Substitutions in an antibody Fv modelled against a YbhB/YbcL family protein

The target is a bacterial Raf kinase inhibitor-like protein of the YbhB/YbcL family.

Target sequence: MTISSPAFQHNQSIPPKYTCDGANINPPLTISDVPEDGKSLVLIHDDPDAPVGLWIHWLLWNIDPKTTEIPENSIPKGAVEGTTSWKRTGYGGPCPPDGQHRYFFKLYTLDTKLDLPASTEKDELETAMKDSILAKAELIGLYKRR

Starting Fv, numbered sequentially along each chain: VH: QVQLQESGPGLVKPSETLSLTCTVSGFSVSKDYNHWVRQAPGKGLEWLGVILDDGRTFYNTPFTSRLTISVDTSKNQFSLKLSSVTAADTAVYYCARVDDDIQYHWGQGTLVTVSS VL: EIVLTQSPDFQSVTPKEKVTITCRASQSVEFILHWYQQKPDQSPKLLIKHANELQSGIPSRFSGSGSGTDFTLTINSLEAEDAATYYCQQTYSRPLTFGQGTKLEIK

Computed backbone of the complex, before any changes:
């Protein structure tokens, strides 16, 4: 399983359009080679370099396992957006206070769908996923404030 | 070069409010994340909370009802208030700031004793 | 919250020996675990960030390894100045938590 973006390469800079320095919308993402027995996908976008601890930028679950593309500024059909570290739902772009941070787009294939409300945060989501993960992939983008 | 210095009363009576100030030099208090950590005598480190550059706070669960962290940008200071203290709140209190290399810049610590 | 359990709590060690300290997390913290050294009456000092990234100015005899739930701090040839208490810390999930500490003393 692979996750990539037509907007930037793995370990390369994220365009400002997808950050707090621009339109602050999700980048386009491409998904391939999802396991055939997958029932749903989960996307976790986070920053491990955040000085206050891991910062959750975007949570999505119940993405259709046949999804091959997530267009910019969009939510996959049927998906649920969870509550980020800003205590709200929806994508929040890279906005490092200082220096260059790594921003992970972590994709998981599950053998089930999840019955979780939008108020769900990362820890509860990960607990619900724990025994259902069939595959994992990641895309890393870099960003430093302009 | 960034320096942090804790100040405040070393003795606080039970049920009163513990109040400490961290004075920051070499960097603006409003442009980064400011933490409080404590260490009870002979015990390990306990994270209390953080105030972000946008004024939002995150507190450790046991302290959510008693802890306030605030910033005074005019004095380049941030502060801690812990209400309704007991002897269990006796500790060395550290202020800390984390830079973009995830390097913690610690104050030297100040002992606060809660006693009648 | 994520509980970090260090082992051992205390170790008396001979100079030039290899020392290993472990930290086990109650759930995965991926690679987002850090190691600190604290000497008596001093503030903590960061040795290693993100499991294995040795900090500038820290002697190369210190190293870290692990991911997920199991992490190790190694001192490959102990020096007398390494007598201290060592803490692991995770910043994967709030609240941020520390291990209970491991005290190293010189025999």

All structures and binding outcomes below are computational estimates, and none has been measured.

Trial 1 combines heavy p.Asp53Ile, heavy p.Phe58Arg and light p.Arg94Gly. Here the substitutions sharply lower predicted binding relative to the starting design. Originally, heavy Phe58 rests against target Trp55, light Arg94 hydrogen-bonds to target Ser85, and heavy Asp53 grazes target Pro97. The variant cannot be placed reliably on the target. Lost aromatic packing and hydrogen bonding are plausible causes, but their effects cannot be separated.

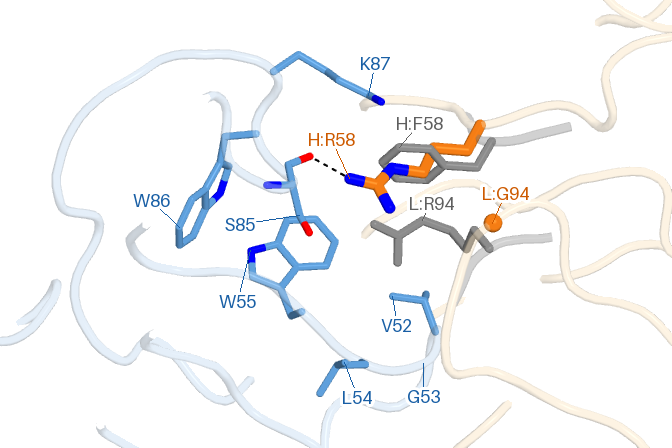
Heavy p.Phe58Arg and light p.Arg94Gly near target Trp55, Ser85 and Lys87, with old side chains gray, new ones orange and target residues blue. The close-ups each come from a single predicted structure, whose polar contacts are dashed; the text goes by what most predictions agree on, which may be fewer bonds.

Trial 2 introduces heavy p.Asp100Asn, heavy p.Ile102Gly and light p.Thr91Ser. The computed verdict is reduced binding. In the running best, heavy Asp100 contacts target Asp98 and Gly99, heavy Ile102 lies against target Asp49, and light Thr91 shares a backbone hydrogen bond with target Leu54. The new contacts are uncertain, although glycine may remove packing and loosen CDR-H3.

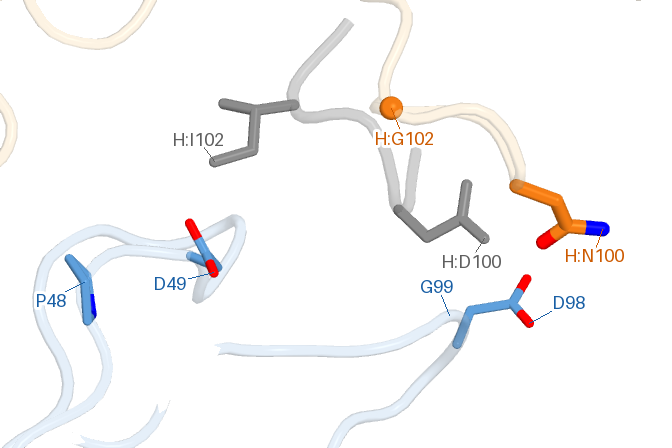
Heavy p.Asp100Asn and p.Ile102Gly, overlaid on the earlier pose, near target Asp49, Asp98 and Gly99.

Trial 3 tests light p.Tyr92His. Taken on its own, it appears to disfavor modelled binding. The CDR-L3 tyrosine lies against target Leu54, Lys122 and Glu126 and hydrogen-bonds to that glutamate. No dependable pose emerges for the variant, but the shorter histidine probably cannot supply both the packing and the hydroxyl's reach.

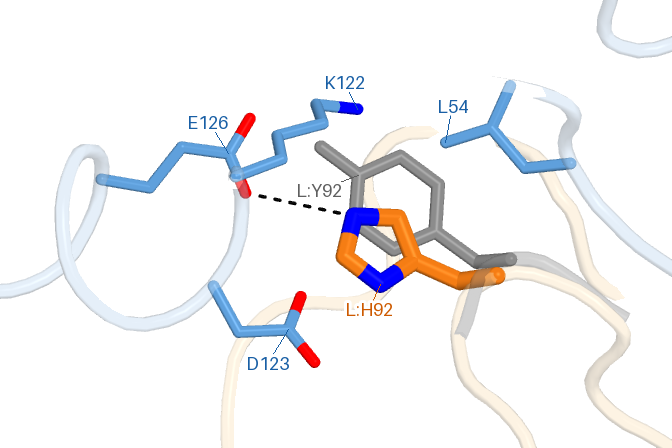
Light p.Tyr92His beside target Leu54, Lys122 and Glu126.

Trial 4 makes light p.Phe31Leu, and the prediction is a probable impairment of binding. The CDR-L1 phenylalanine sits against target Pro48 and Phe104. Leucine's contacts are unresolved, but a flat ring plausibly suits these proline and aromatic surfaces better than a branched side chain.

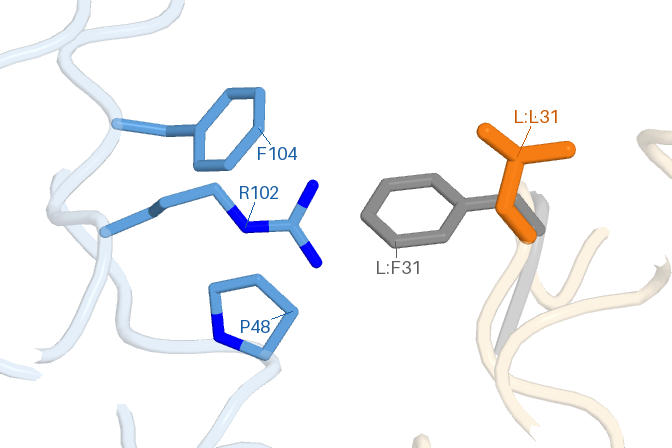
Light p.Phe31Leu, overlaid on the earlier pose, near target Pro48, Arg102 and Phe104.

In trial 5, once light p.Ser93Val is made, the predicted interaction is severely undermined. The serine hydrogen-bonds to Asp123 in a target helix. The variant has no trustworthy placement, but valine lacks the hydroxyl and would presumably present methyl groups to a carboxylate.

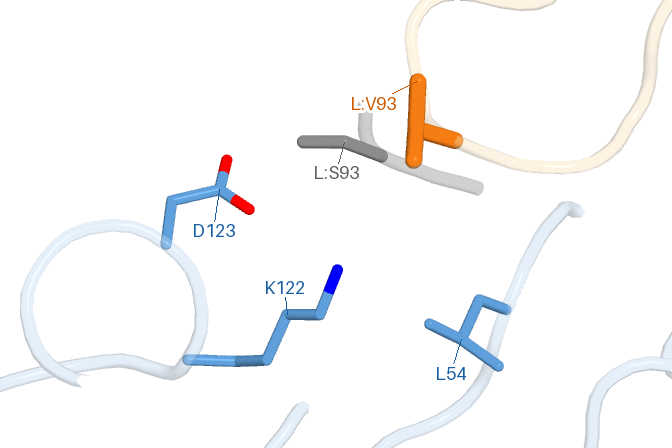
Light p.Ser93Val near target Leu54, Lys122 and Asp123.

In trial 6, the variant carrying heavy p.Arg56Ile, p.Ile102Gly and p.Gln103Asn is predicted to be a weaker binder than the running best. Beforehand, heavy Arg56 leans on target Trp55 and Trp86, heavy Ile102 meets target Asp49, and heavy Gln103 has no persistent partner. The new pose is uncertain. The glycine, shared with trial 2, is a suspect, but neither trial isolates it.

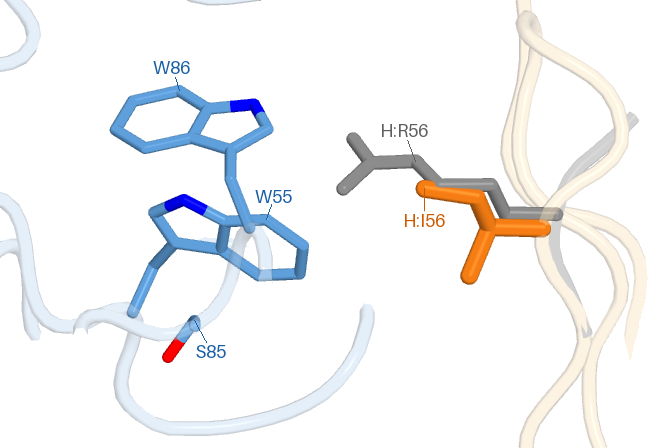
Heavy p.Arg56Ile near target Trp55, Ser85 and Trp86.

Trial 7 applies light p.Thr91Gly to the still unchanged starting design. Here the substitution greatly raises predicted binding. Glycine keeps the backbone hydrogen bond with target Leu54, while light Arg94 gains hydrogen bonds to the backbone of target Val52 and Leu54. Removing a branched side chain may let CDR-L3 settle more closely against this target loop. The variant becomes the running best.

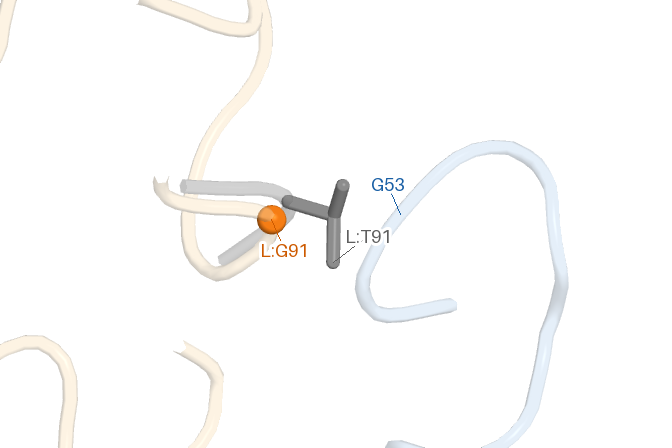
Light p.Thr91Gly beside target Gly53.

In trial 8, the computed verdict on heavy p.Ile102Asp is much reduced binding. Isoleucine's packing against target Asp49 gives way to a carboxylate near target Asp98. Heavy Asp100 no longer has its own like-charge encounter with that aspartate, but the new repulsion and lost packing apparently outweigh any relief.

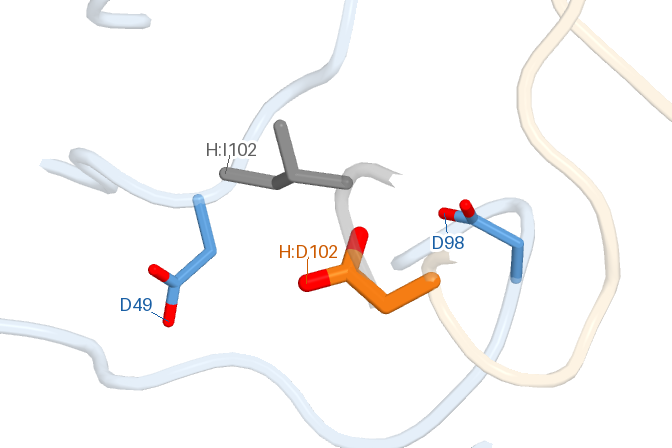
Heavy p.Ile102Asp near target Asp49 and Asp98, with the old binder overlaid on the new pose.

Trial 9 tests light p.Glu30Arg. By itself, it appears to disfavor modelled binding strongly. The glutamate forms salt bridges with target Lys106 and Lys136, despite lying near target Glu126. Arginine instead pairs with target Asp46 but presses against the positive Lys106, and heavy Ile102 gains contact with target Pro51. A bulky cation beside lysine probably costs more than these additions return.

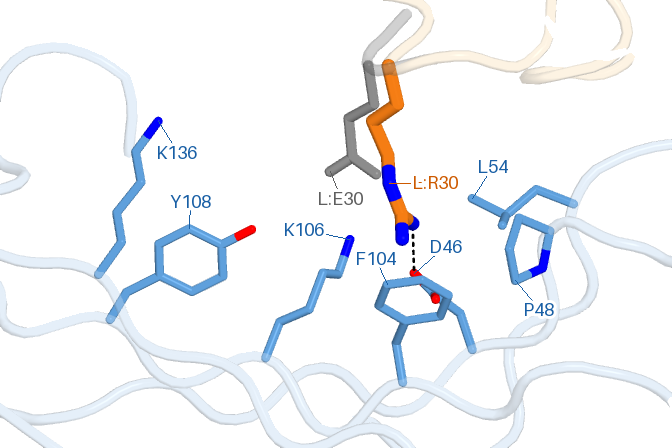
Light p.Glu30Arg among target Asp46, Lys106 and Lys136.

Trial 10 combines heavy p.Val98Trp, p.Asp99Trp and p.Asp100His, with a large impairment of binding as the predicted result. Heavy Val98 originally rests on target Pro51, which heavy Asp99 only brushes, while heavy Asp100 hydrogen-bonds to the backbone of target Asp98 and Gly99. The variant cannot be positioned with confidence. Adjacent tryptophans may overcrowd CDR-H3, though the histidine could also contribute.

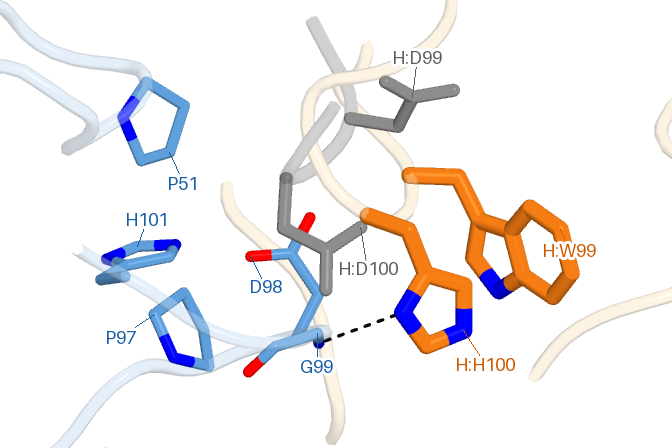
Heavy p.Asp100His and p.Asp99Trp near target Pro51, Asp98 and His101.

In trial 11, once light p.Ser93Trp is made, the modelled interaction is greatly weakened. The hydroxyl that bonds to target Asp123 is again removed, and no reliable pose results. Valine and tryptophan both fare badly, suggesting that this position needs a small polar side chain.

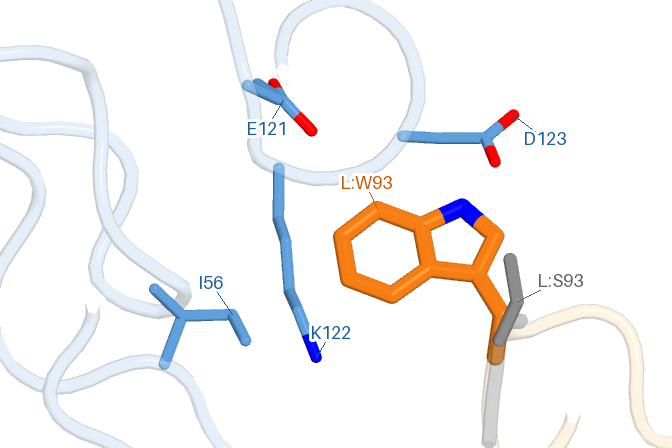
Light p.Ser93Trp near target Glu121, Lys122 and Asp123.

In trial 12, the heavy p.Arg56Val variant is about the same as the running best in predicted binding. Valine gives up arginine's contacts with target Trp55 and Trp86, while the backbone of light Tyr92 gains a hydrogen bond to target Lys122. This CDR-H2 arginine therefore seems dispensable. The substitution is not carried forward.

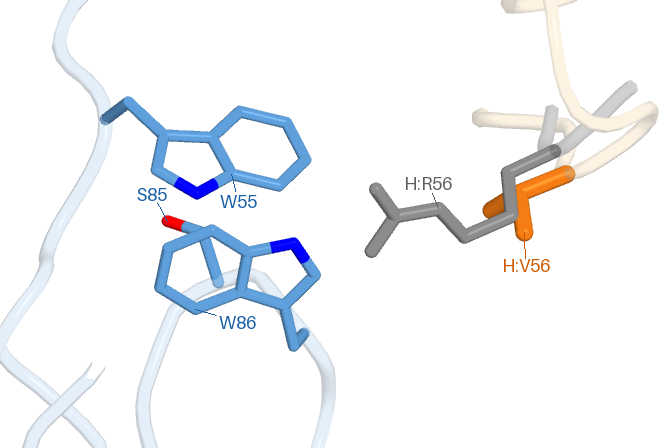
Heavy p.Arg56Val near target Trp55, Ser85 and Trp86.

Trial 13 introduces heavy p.Asn34Trp. Here the substitution raises predicted binding. Neither residue at this CDR-H1 position makes lasting contact with the target. The bond from the light Tyr92 backbone to target Lys122 appears, but it also appears without net benefit in trial 12, so the contacts do not explain the gain. The variant becomes the running best.

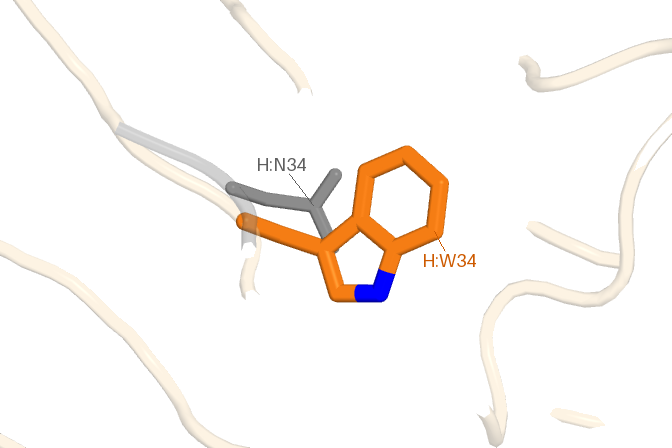
Heavy p.Asn34Trp, with no target residue close enough to be drawn.

Trial 14 brings together heavy p.Arg56Ile, heavy p.Val98Asn and light p.Glu30Gly. The computed verdict is improved binding. Heavy Asn98 still lies against target Pro51 and adds a hydrogen bond to its backbone, which valine's side chain cannot form. Heavy Ile56 keeps contact with target Trp86 but not Trp55, and target Lys87 now meets heavy Phe58 and hydrogen-bonds to the heavy Thr57 backbone. Light Gly30 loses the salt bridges but also the like charge near target Glu126, suggesting that trial 9 suffers more from adding arginine than from losing glutamate. No single substitution can be credited, and all three enter the running best.

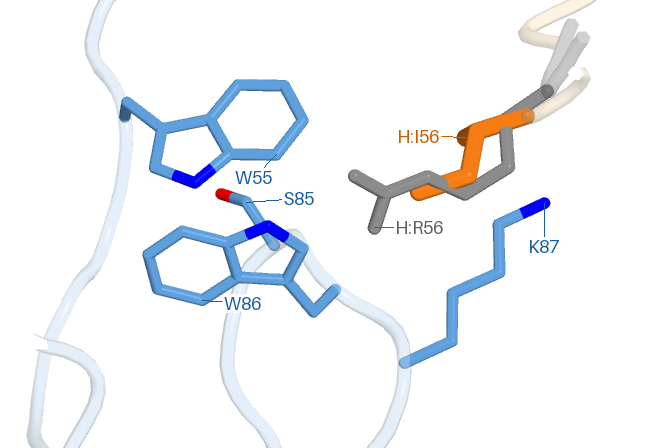
Heavy p.Arg56Ile near target Trp55, Trp86 and Lys87.

Trial 15 combines heavy p.Tyr33His, p.Asp53Ser and p.Asp100Asn. Taken together, they appear to disfavor modelled binding strongly. Heavy Tyr33 spans target Pro51, Val52 and Pro97, whereas histidine reaches only Val52. Heavy Asn100 retains a hydrogen bond to target His101 and adds one to the target Asp98 backbone, but loses packing against Pro97 and His101. Heavy position 53 has no stable contact either way, and the bond between heavy Thr57 and target Lys87 disappears. Poorer coverage of the prolines is a plausible cause, though the substitutions are not tested separately.

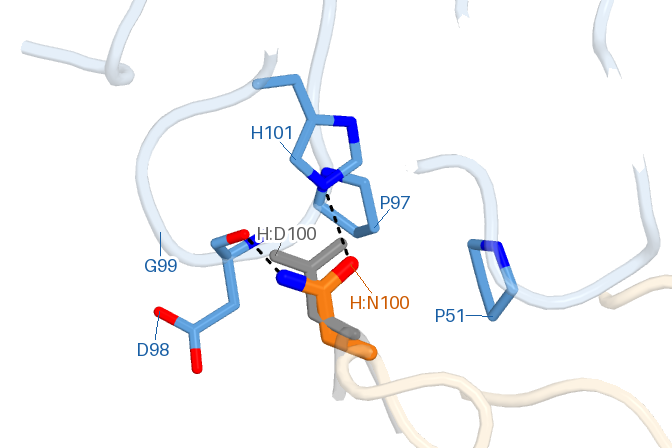
Heavy p.Asp100Asn near target Pro97, Asp98 and His101.

The overall best is the trial 14 design, which is predicted to bind far better than the start. It carries heavy p.Asn34Trp, p.Arg56Ile and p.Val98Asn with light p.Glu30Gly and p.Thr91Gly.

Final sequence: VH: QVQLQESGPGLVKPSETLSLTCTVSGFSVSKDYWHWVRQAPGKGLEWLGVILDDGITFYNTPFTSRLTISVDTSKNQFSLKLSSVTAADTAVYYCARNDDDIQYHWGQGTLVTVSS VL: EIVLTQSPDFQSVTPKEKVTITCRASQSVGFILHWYQQKPDQSPKLLIKHANELQSGIPSRFSGSGSGTDFTLTINSLEAEDAATYYCQQGYSRPLTFGQGTKLEIK

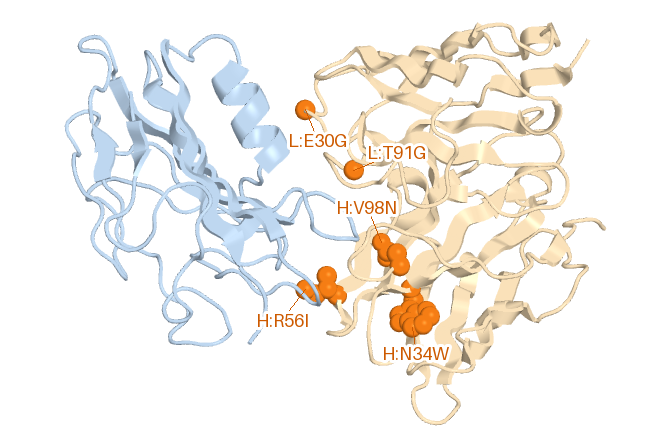
The final complex, with the target pale blue, the binder pale orange and side chains that differ from the start as orange spheres.

The predictions favor a binder that fits closely around the target loop from Pro48 to Leu54. On the light chain, this means glycine at 91, arginine at 94 to bond with the loop backbone, and an aromatic ring at 31 against target Pro48. Light Tyr92 and Ser93 supply hydroxyls to the target's helical Glu126 and Asp123. On the heavy chain, tryptophan is favored at 34 without direct contact, and position 56 tolerates smaller hydrophobic residues. Evidence from combined substitutions also supports heavy Tyr33 over the target prolines, Phe58 against target Trp55, Asn98 at target Pro51 and Asp100 beside target His101. The predictions disfavor hydrophobic replacements at light 93, arginine at light 30, an acid at heavy 102 and, less certainly, glycine at heavy 102 or bulky rings across heavy 98 to 100.